Side Chains at the Interface of a Minibinder and an Acinetobacter Phage-like Protein

A lone tryptophan, set on a strand near a phenylalanine, is the most distinctive residue of this site on a phage-like protein from Acinetobacter. The binder, an 81-residue miniprotein, meets the site with four strands and a helix. All structures and outcomes here come from computation, and none is measured in an experiment.

Target sequence: MKNIKDLKRVTKIGAAIRRELVWQQGANEDNLDFLRETSGDPDVQIGDVVDIKAEVYIKKLSFKAARDASKSFHWKINEKDIEASELKSVDADRLQASHLCGTICVDSAGTPFFDNLEAVYDSEPSFINALYKLADEINNFMGKSQKKSSSDMNSSSSSLHVESAEEHLKKPNET

Starting binder sequence: GLEPIASFLFKFPASEEEFERMLRIFQRQFKPIPEYGGKIDENGIIEYHLRLQLGDLEVRVALIYDYKKEILTNRIIVYRQ

The two are predicted to dock like this:
Amino acid sequence: MKNIKDLKRVTKIGAAIRRELVWQQGANEDNLDFLRETSGDPDVQIGDVVDIKAEVYIKKLSFKAARDASKSFHWKINEKDIEASELKSVDADRLQASHLCGTICVDSAGTPFFDNLEAVYDSEPSFINALYKLADEINNFMGKSQKKSSSDMNSSSSSLHVESAEEHLKKPNET
Amino acid sequence: GLEPIASFLFKFPASEEEFERMLRIFQRQFKPIPEYGGKIDENGIIEYHLRLQLGDLEVRVALIYDYKKEILTNRIIVYRQ
Repeated sequence: MKNIKDLKRVTKIGAAIRRELVWQQGANEDNLDFLRETSGDPDVQIGDVVDIKAEVYIKKLSFKAARDASKSFHWKINEKDIEASELKSVDADRLQASHLCGTICVDSAGTPFFDNLEAVYDSEPSFINALYKLADEINNFMGKSQKKSSSDMNSSSSSLHVESAEEHLKKPNET
Repeated sequence: GLEPIASFLFKFPASEEEFERMLRIFQRQFKPIPEYGGKIDENGIIEYHLRLQLGDLEVRVALIYDYKKEILTNRIIVYRQ
């Protein structure tokens, strides 16, 4: 029988995976010098739209981070009749931001890029959309429709989320 | 078109009774997506697909039960109009 201590090394979230991020940024007075330097194009003018490339690291969402993200679903649990419980609302922006906080890293060691949800909310929309697409590629947040081979990968990553949703449905008073 | 925002996939051991209870919870509030309802396949797996409109969001749920392994998968996808 294998010792469970050995399983900790096997079951831990792996290293963050390097990806290239590209997003479109509009040039303005505040960012013009930065965009010229970053794009390598000294002719960028105010009003231009510039493709920016950056290196980011993406990790798989941890159990705790998945549970935190699931708090974006607001259930009213009926204690007298659990089957009459209702989903009252979903904070979709919080759901997206929670996923990013849990997956976007600055290095392979998994150091978070975002300090908190507000850092995501304060970011350029094109930047956030590009990041979420990359995070989804690694984490399969969208649960790609079954087309064959992708379902094996989905099963593997999806087991991390099972208990937080079930707990939410079974526990009254959770927000 | 709908723009998907995020999803959760929840997979856990469940008895047939627990699956049916979970299904009833969702069916009370969600509408069925008829093309995906309710036939056990050759591998002993059944799928129910449901949807709910919440303001400008559409929430889609797939409940997938494996009768042989006794495993319930719950996939939730959130779309924004």

Step 1. If we introduce S7M in the binder's first strand, should we expect an improvement?

Result: Yes, improvement is expected. Ser7 hydrogen bonds to the backbone of target Phe141, Met142 and Gly143. Met7 keeps the main-chain bond with Phe141 and rests against target Gly143 and Gln146, which suggests the serine hydroxyl is dispensable. S7M is carried forward.

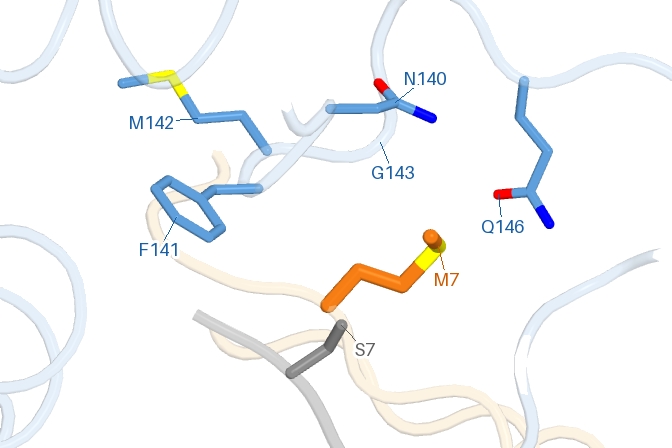
S7M, with the old side chain gray, the new one orange, and target residues including Phe141, Gly143 and Gln146 blue. Here and below, any dashes link polar atoms that lie close in one sampled model; the discussion ignores those that don't recur across predictions.

Step 2. Does the helix mutation R21Y enhance predicted affinity over the best design so far?

Result: No, predicted affinity is diminished. Like Arg21, Tyr21 lies against target Glu83, and it also reaches target Leu169. Other contacts form too, while binder Ile5 leaves target Ala92. These changes do not clearly explain the decline, and Arg21 stays.

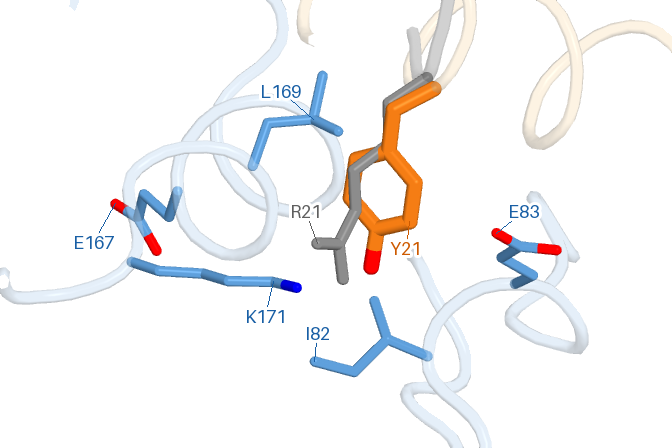
R21Y beside target Ile82, Glu83 and Leu169.

Step 3. In brief, what is the predicted binding consequence of F10Q in the first strand?

Result: A large decline. In this design, neither Phe10 nor Gln10 holds a lasting target contact. However, the binder shifts, losing backbone hydrogen bonds from Ile5 to target Tyr132 and from Met7 to target Phe141. The harm therefore seems indirect, and the mutation is dropped.

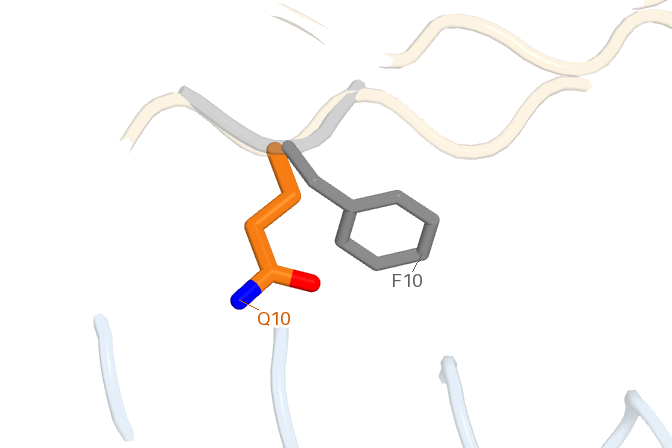
F10Q, with the old binder laid onto the new pose and no target residue near enough to draw.

Step 4. What does V59K, in the third strand, do to affinity for the target?

Result: It lowers predicted affinity sharply. Val59 sits against target Leu87, whereas the lysine variant cannot be placed reliably on the target. A long, charged side chain probably suits this small nonpolar contact poorly. Val59 stays.

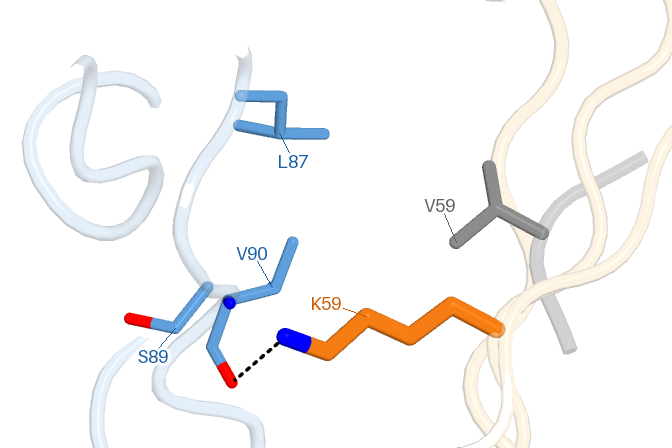
V59K near target Leu87, Ser89 and Val90.

Step 5. If we introduce R21L in the helix, should we expect the binder to improve?

Result: No, expect no meaningful change. Leu21 leans on target Glu83 as Arg21 does. The positive charge thus appears unnecessary, and tyrosine's trouble may lie in its bulky ring. The mutation is not kept.

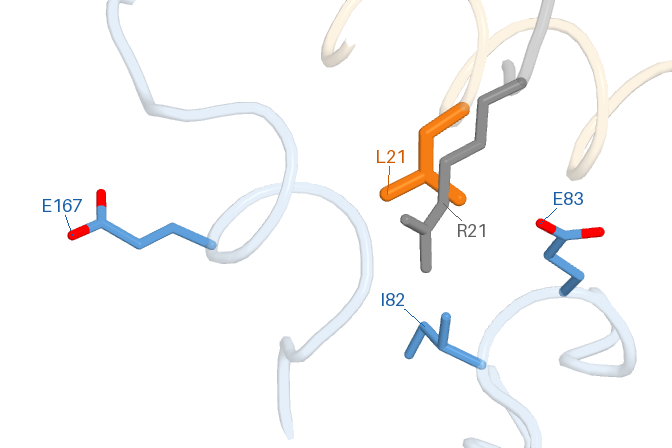
R21L beside target Ile82, Glu83 and Glu167.

Step 6. Does the variant with K11Y and E17H show enhanced predicted affinity?

Result: No, it is diminished in the model. On the first strand, Lys11 only grazes target Asn154, while Tyr11 settles against it. Helix position 17 has no persistent partner before or after. Binder Phe26 loses target Trp75, which may outweigh new packing at target Leu87 and Lys88. Neither mutation can be blamed alone, and both are dropped.

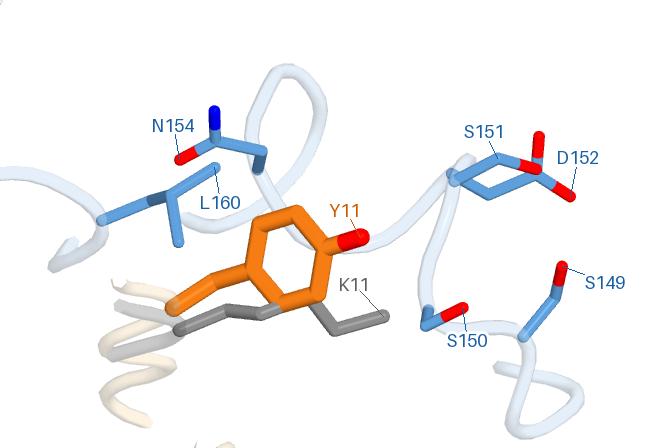
K11Y near target Asp152, Asn154 and Leu160.

Step 7. In brief, what is the predicted binding consequence of F12V with R28M?

Result: A large decline. Beforehand, Arg28 in the helix touches target Ala84, and Phe12 in the first strand has no stable target contact. The variant's placement is too uncertain for contacts to explain the result. Neither mutation is kept.

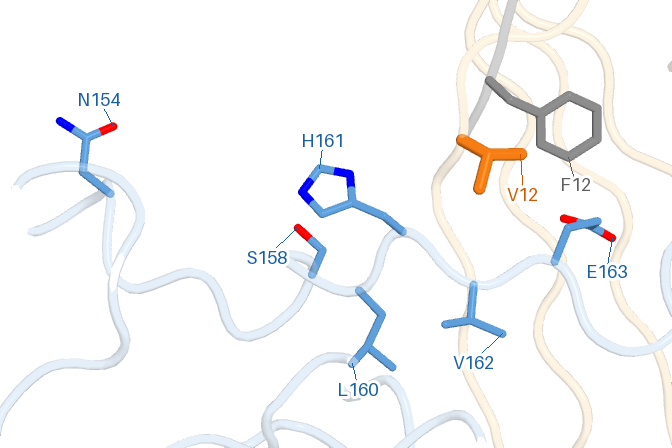
F12V near target Leu160, His161 and Val162.

Step 8. What does A6G, in the first strand, do to affinity?

Result: It leaves predicted affinity about unchanged. Ala6 presses on target Leu95, which Gly6 merely brushes. The binder shifts, and its Ile5 gains packing and a backbone hydrogen bond with target Gln96, perhaps offsetting the lost methyl group. Ala6 stays.

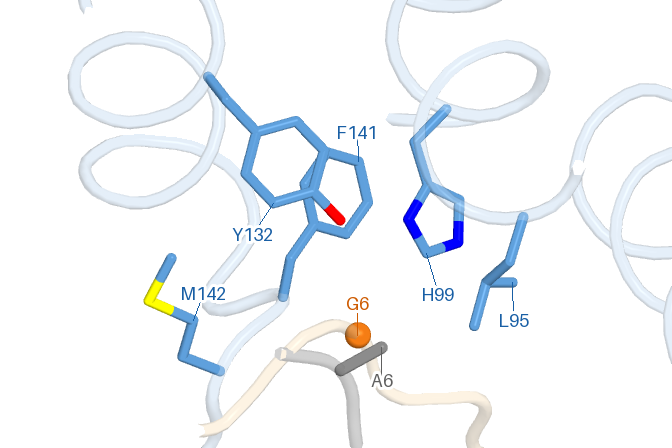
A6G among target Leu95, His99, Tyr132 and Phe141.

Step 9. If we introduce R24N and V59Y, should we expect the binder to improve?

Result: No, expect a steep decline. Arg24 in the helix forms a salt bridge with target Glu83, and Val59 meets target Leu87, but the variant yields no dependable arrangement. Losing the charge, crowding the leucine with a ring, or both could be responsible. The pair is discarded.

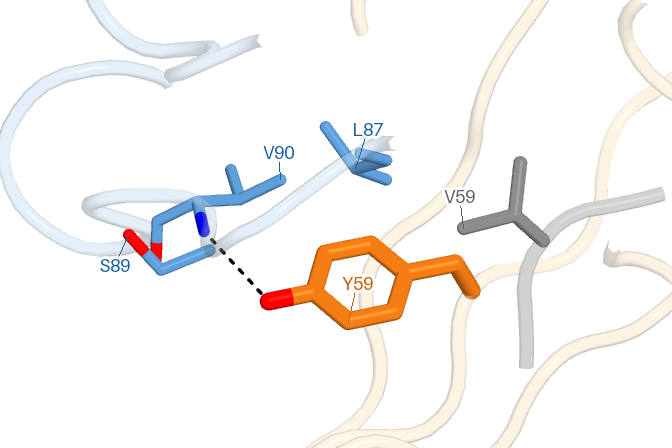
V59Y near target Leu87, Ser89 and Val90.

Step 10. Does the helix variant with I25F and R28V show enhanced predicted affinity?

Result: No, predicted affinity is greatly diminished. Ile25 and Arg28 lie against target Glu83 and Ala84, respectively, and replacing them leaves the binder's position unresolved. Both variants that remove Arg28 fare badly, hinting that it matters, but neither isolates it. Ile25 and Arg28 stay.

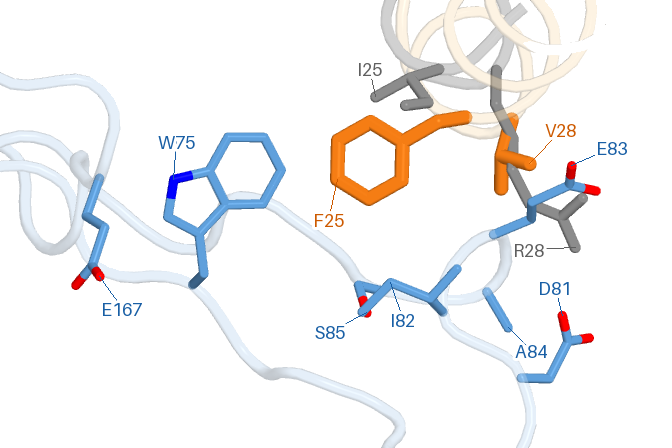
I25F and R28V near target Trp75, Glu83 and Ala84.

Step 11. What is the predicted binding consequence of K11E with L52K?

Result: Improvement. On the second strand, Leu52 hardly reaches target Leu87, whereas Lys52 hydrogen bonds to its backbone and forms a salt bridge with target Glu86. Binder position 11 trades a faint touch on target Asn154 for one on His161. Elsewhere, binder Arg28 pairs with target Asp81, and binder Gln29 bonds to the backbone of target Ser85. The lysine's fit to this acidic stretch is a plausible cause, though it is not tested alone. Both mutations are carried forward.

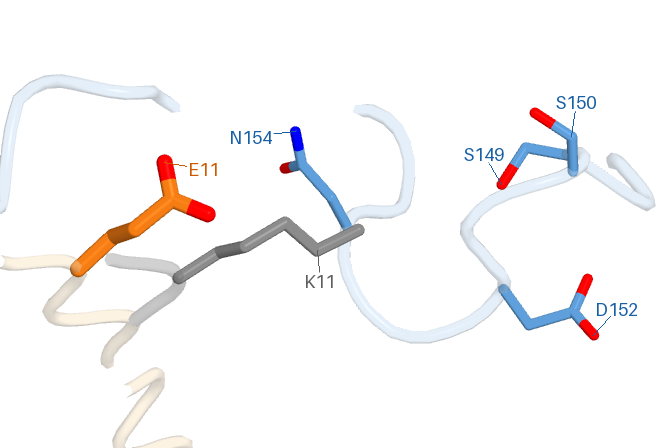
K11E near target Ser149, Asp152 and Asn154.

Step 12. What does M7G, in the first strand, do to affinity?

Result: It raises predicted affinity greatly. Met7 pairs its backbone with target Phe141, while Gly7, in a shifted pose, makes a backbone hydrogen bond to target Tyr132. Binder Ile5 gives up Tyr132 and, with Ala6, engages target Gln96. Binder Phe8 and Val59 release target Leu95 and Leu87, respectively. Smaller and more flexible than serine or methionine, glycine may let the strand settle more favorably. M7G joins the best design so far.

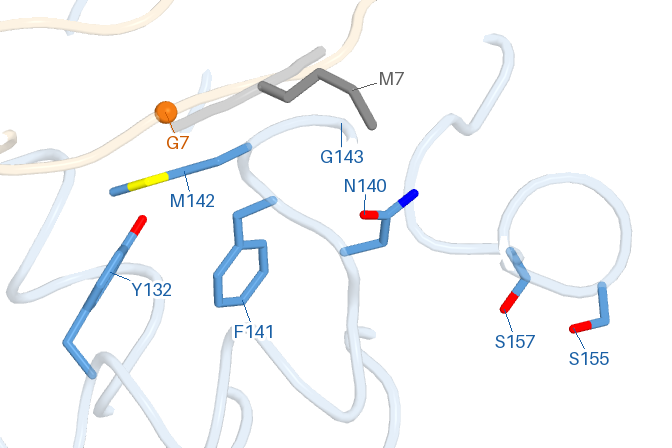
M7G among target Tyr132, Phe141, Met142 and Gly143.

Step 13. If we introduce E11Y in the first strand, should we expect the binder to improve?

Result: No, expect little change. Glu11 contacts target Ser159 and His161, with a backbone hydrogen bond to the latter. Tyr11 instead bonds to the backbone of Ser159 and lies along it and target Leu160. The exchange looks roughly even, although binder Phe8 and Phe10 lose some packing. Glu11 stays.

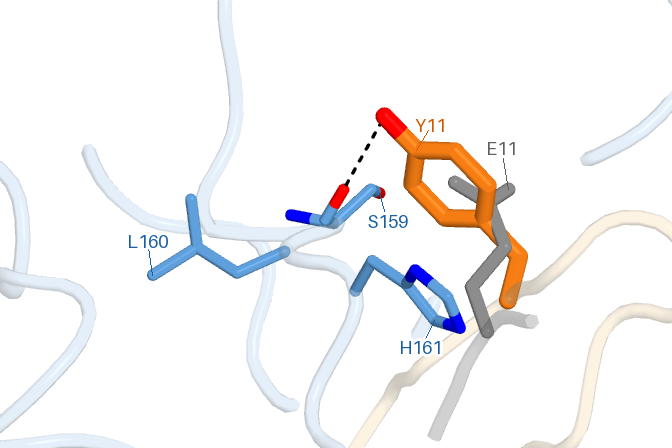
E11Y beside target Ser159, Leu160 and His161.

Step 14. Does the variant with F10Q and F26Y show enhanced predicted affinity over the best design so far?

Result: No, predicted affinity is comparable. Phe10 now nestles among target Ser70, Phe73, Val162, Ser164 and Glu166, while Gln10 makes only glancing contacts. In the helix, Tyr26 loosens the hold Phe26 has on target Trp75. The contrast with step 3 suggests that the cost of F10Q depends on the surrounding sequence and pose. Neither mutation is kept.

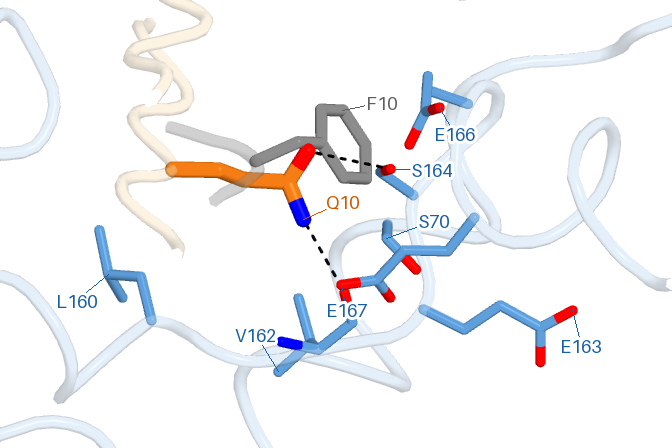
F10Q near target Ser70, Val162 and Glu166.

Step 15. In brief, what is the predicted binding consequence of F10M?

Result: Essentially none. Met10 only skims target Val162 through Ala165, giving up the ring's packing against target Ser70 and Phe73. That packing apparently adds little in this pose. Phe10 stays.

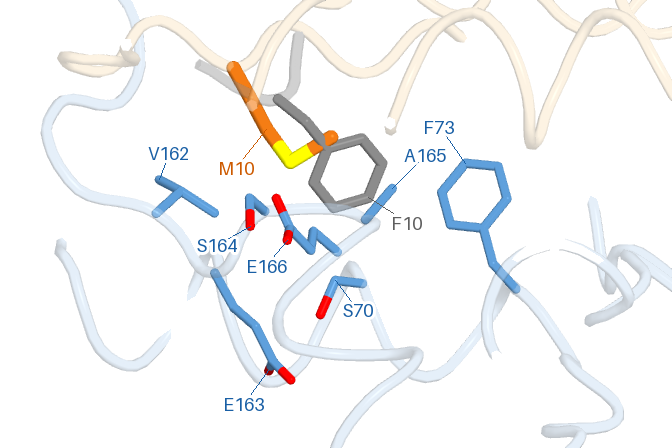
F10M near target Ser70, Phe73 and Val162.

Step 16. What does F10N do to affinity?

Result: It leaves predicted affinity about where it is. The small, polar Asn10 swaps the ring's contacts for one with target Glu163, and binder Arg75 gains a hydrogen bond to the backbone of target Gly143. Position 10 again looks tolerant in this design. The mutation is not adopted.

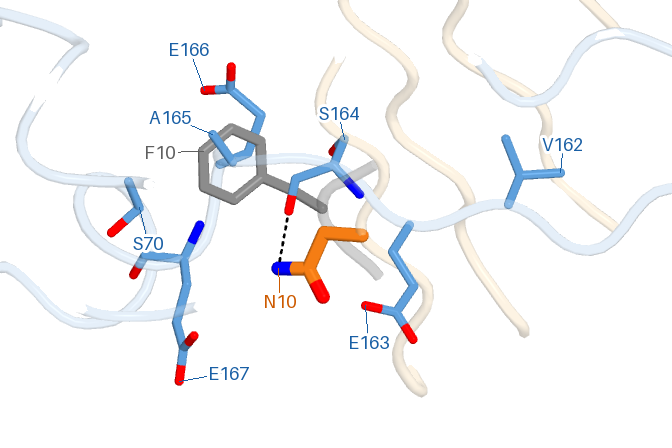
F10N near target Ser70, Glu163 and Glu166.

Step 17. If we introduce R24A and R75H, should we expect the binder to improve?

Result: No, expect a decline. Ala24 cannot make the salt bridge from Arg24 to target Glu83. On the fourth strand, His75 keeps the arginine's packing with target Met142 and Gly143 and adds a hydrogen bond to the Gly143 backbone. Binder Ile5 and Leu9 lose some packing. The missing salt bridge is a likely cause, though the mutations are not separated. Both are dropped.

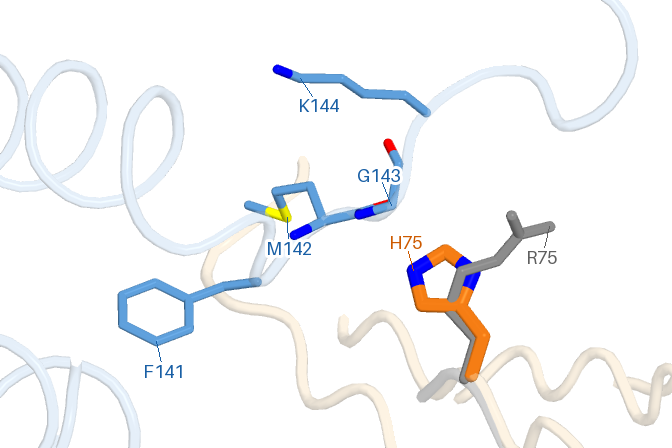
R75H beside target Met142, Gly143 and Lys144.

The best design overall comes from step 12. It differs from the start by S7G, K11E and L52K, ranks far above it, and has a confidently predicted interface.

Final binder sequence: GLEPIAGFLFEFPASEEEFERMLRIFQRQFKPIPEYGGKIDENGIIEYHLRKQLGDLEVRVALIYDYKKEILTNRIIVYRQ

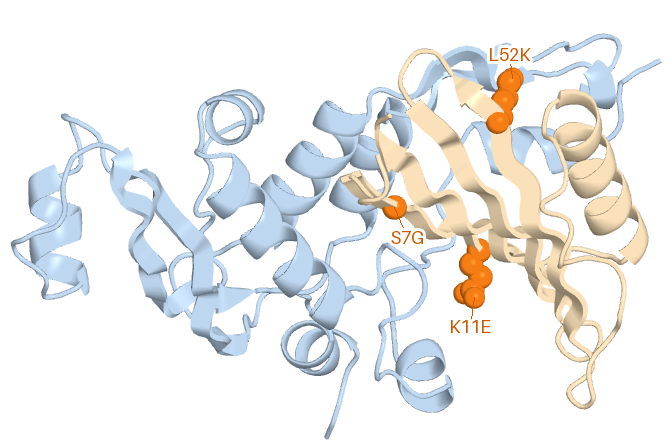
The final complex, with the target pale blue, the binder pale orange, and side chains that differ from the start as orange spheres.

The predictions favor a first strand that lies close to the target and bonds through its backbone. Glycine is the best residue tried at binder position 7, where it bonds to target Tyr132. On either side, binder Ile5 bonds to target Gln96 and binder Phe8 to target Phe141, with the Phe8 ring against target Ala66, Ala69, Ser70 and Phe73. In this pose, binder positions 10 and 11 accept the substitutions tried, although changes there can be costly in an earlier design.

They also favor positive side chains opposite the target's acids: binder Arg24 and Arg28 at Glu83, Lys52 at Glu86, and the untested Arg80 at Asp93. Nonpolar residues complete the modelled interface, with binder Ile25 and Phe26 covering target Trp75, and binder Leu54 and Leu57 lining the target from Leu87 to Ala92.

The predictions argue against lysine at binder position 59 and tyrosine at 21. With less certainty, since the evidence comes from paired mutations, they also disfavor aromatic rings at 25 and 59 and the removal of Arg24 or Arg28.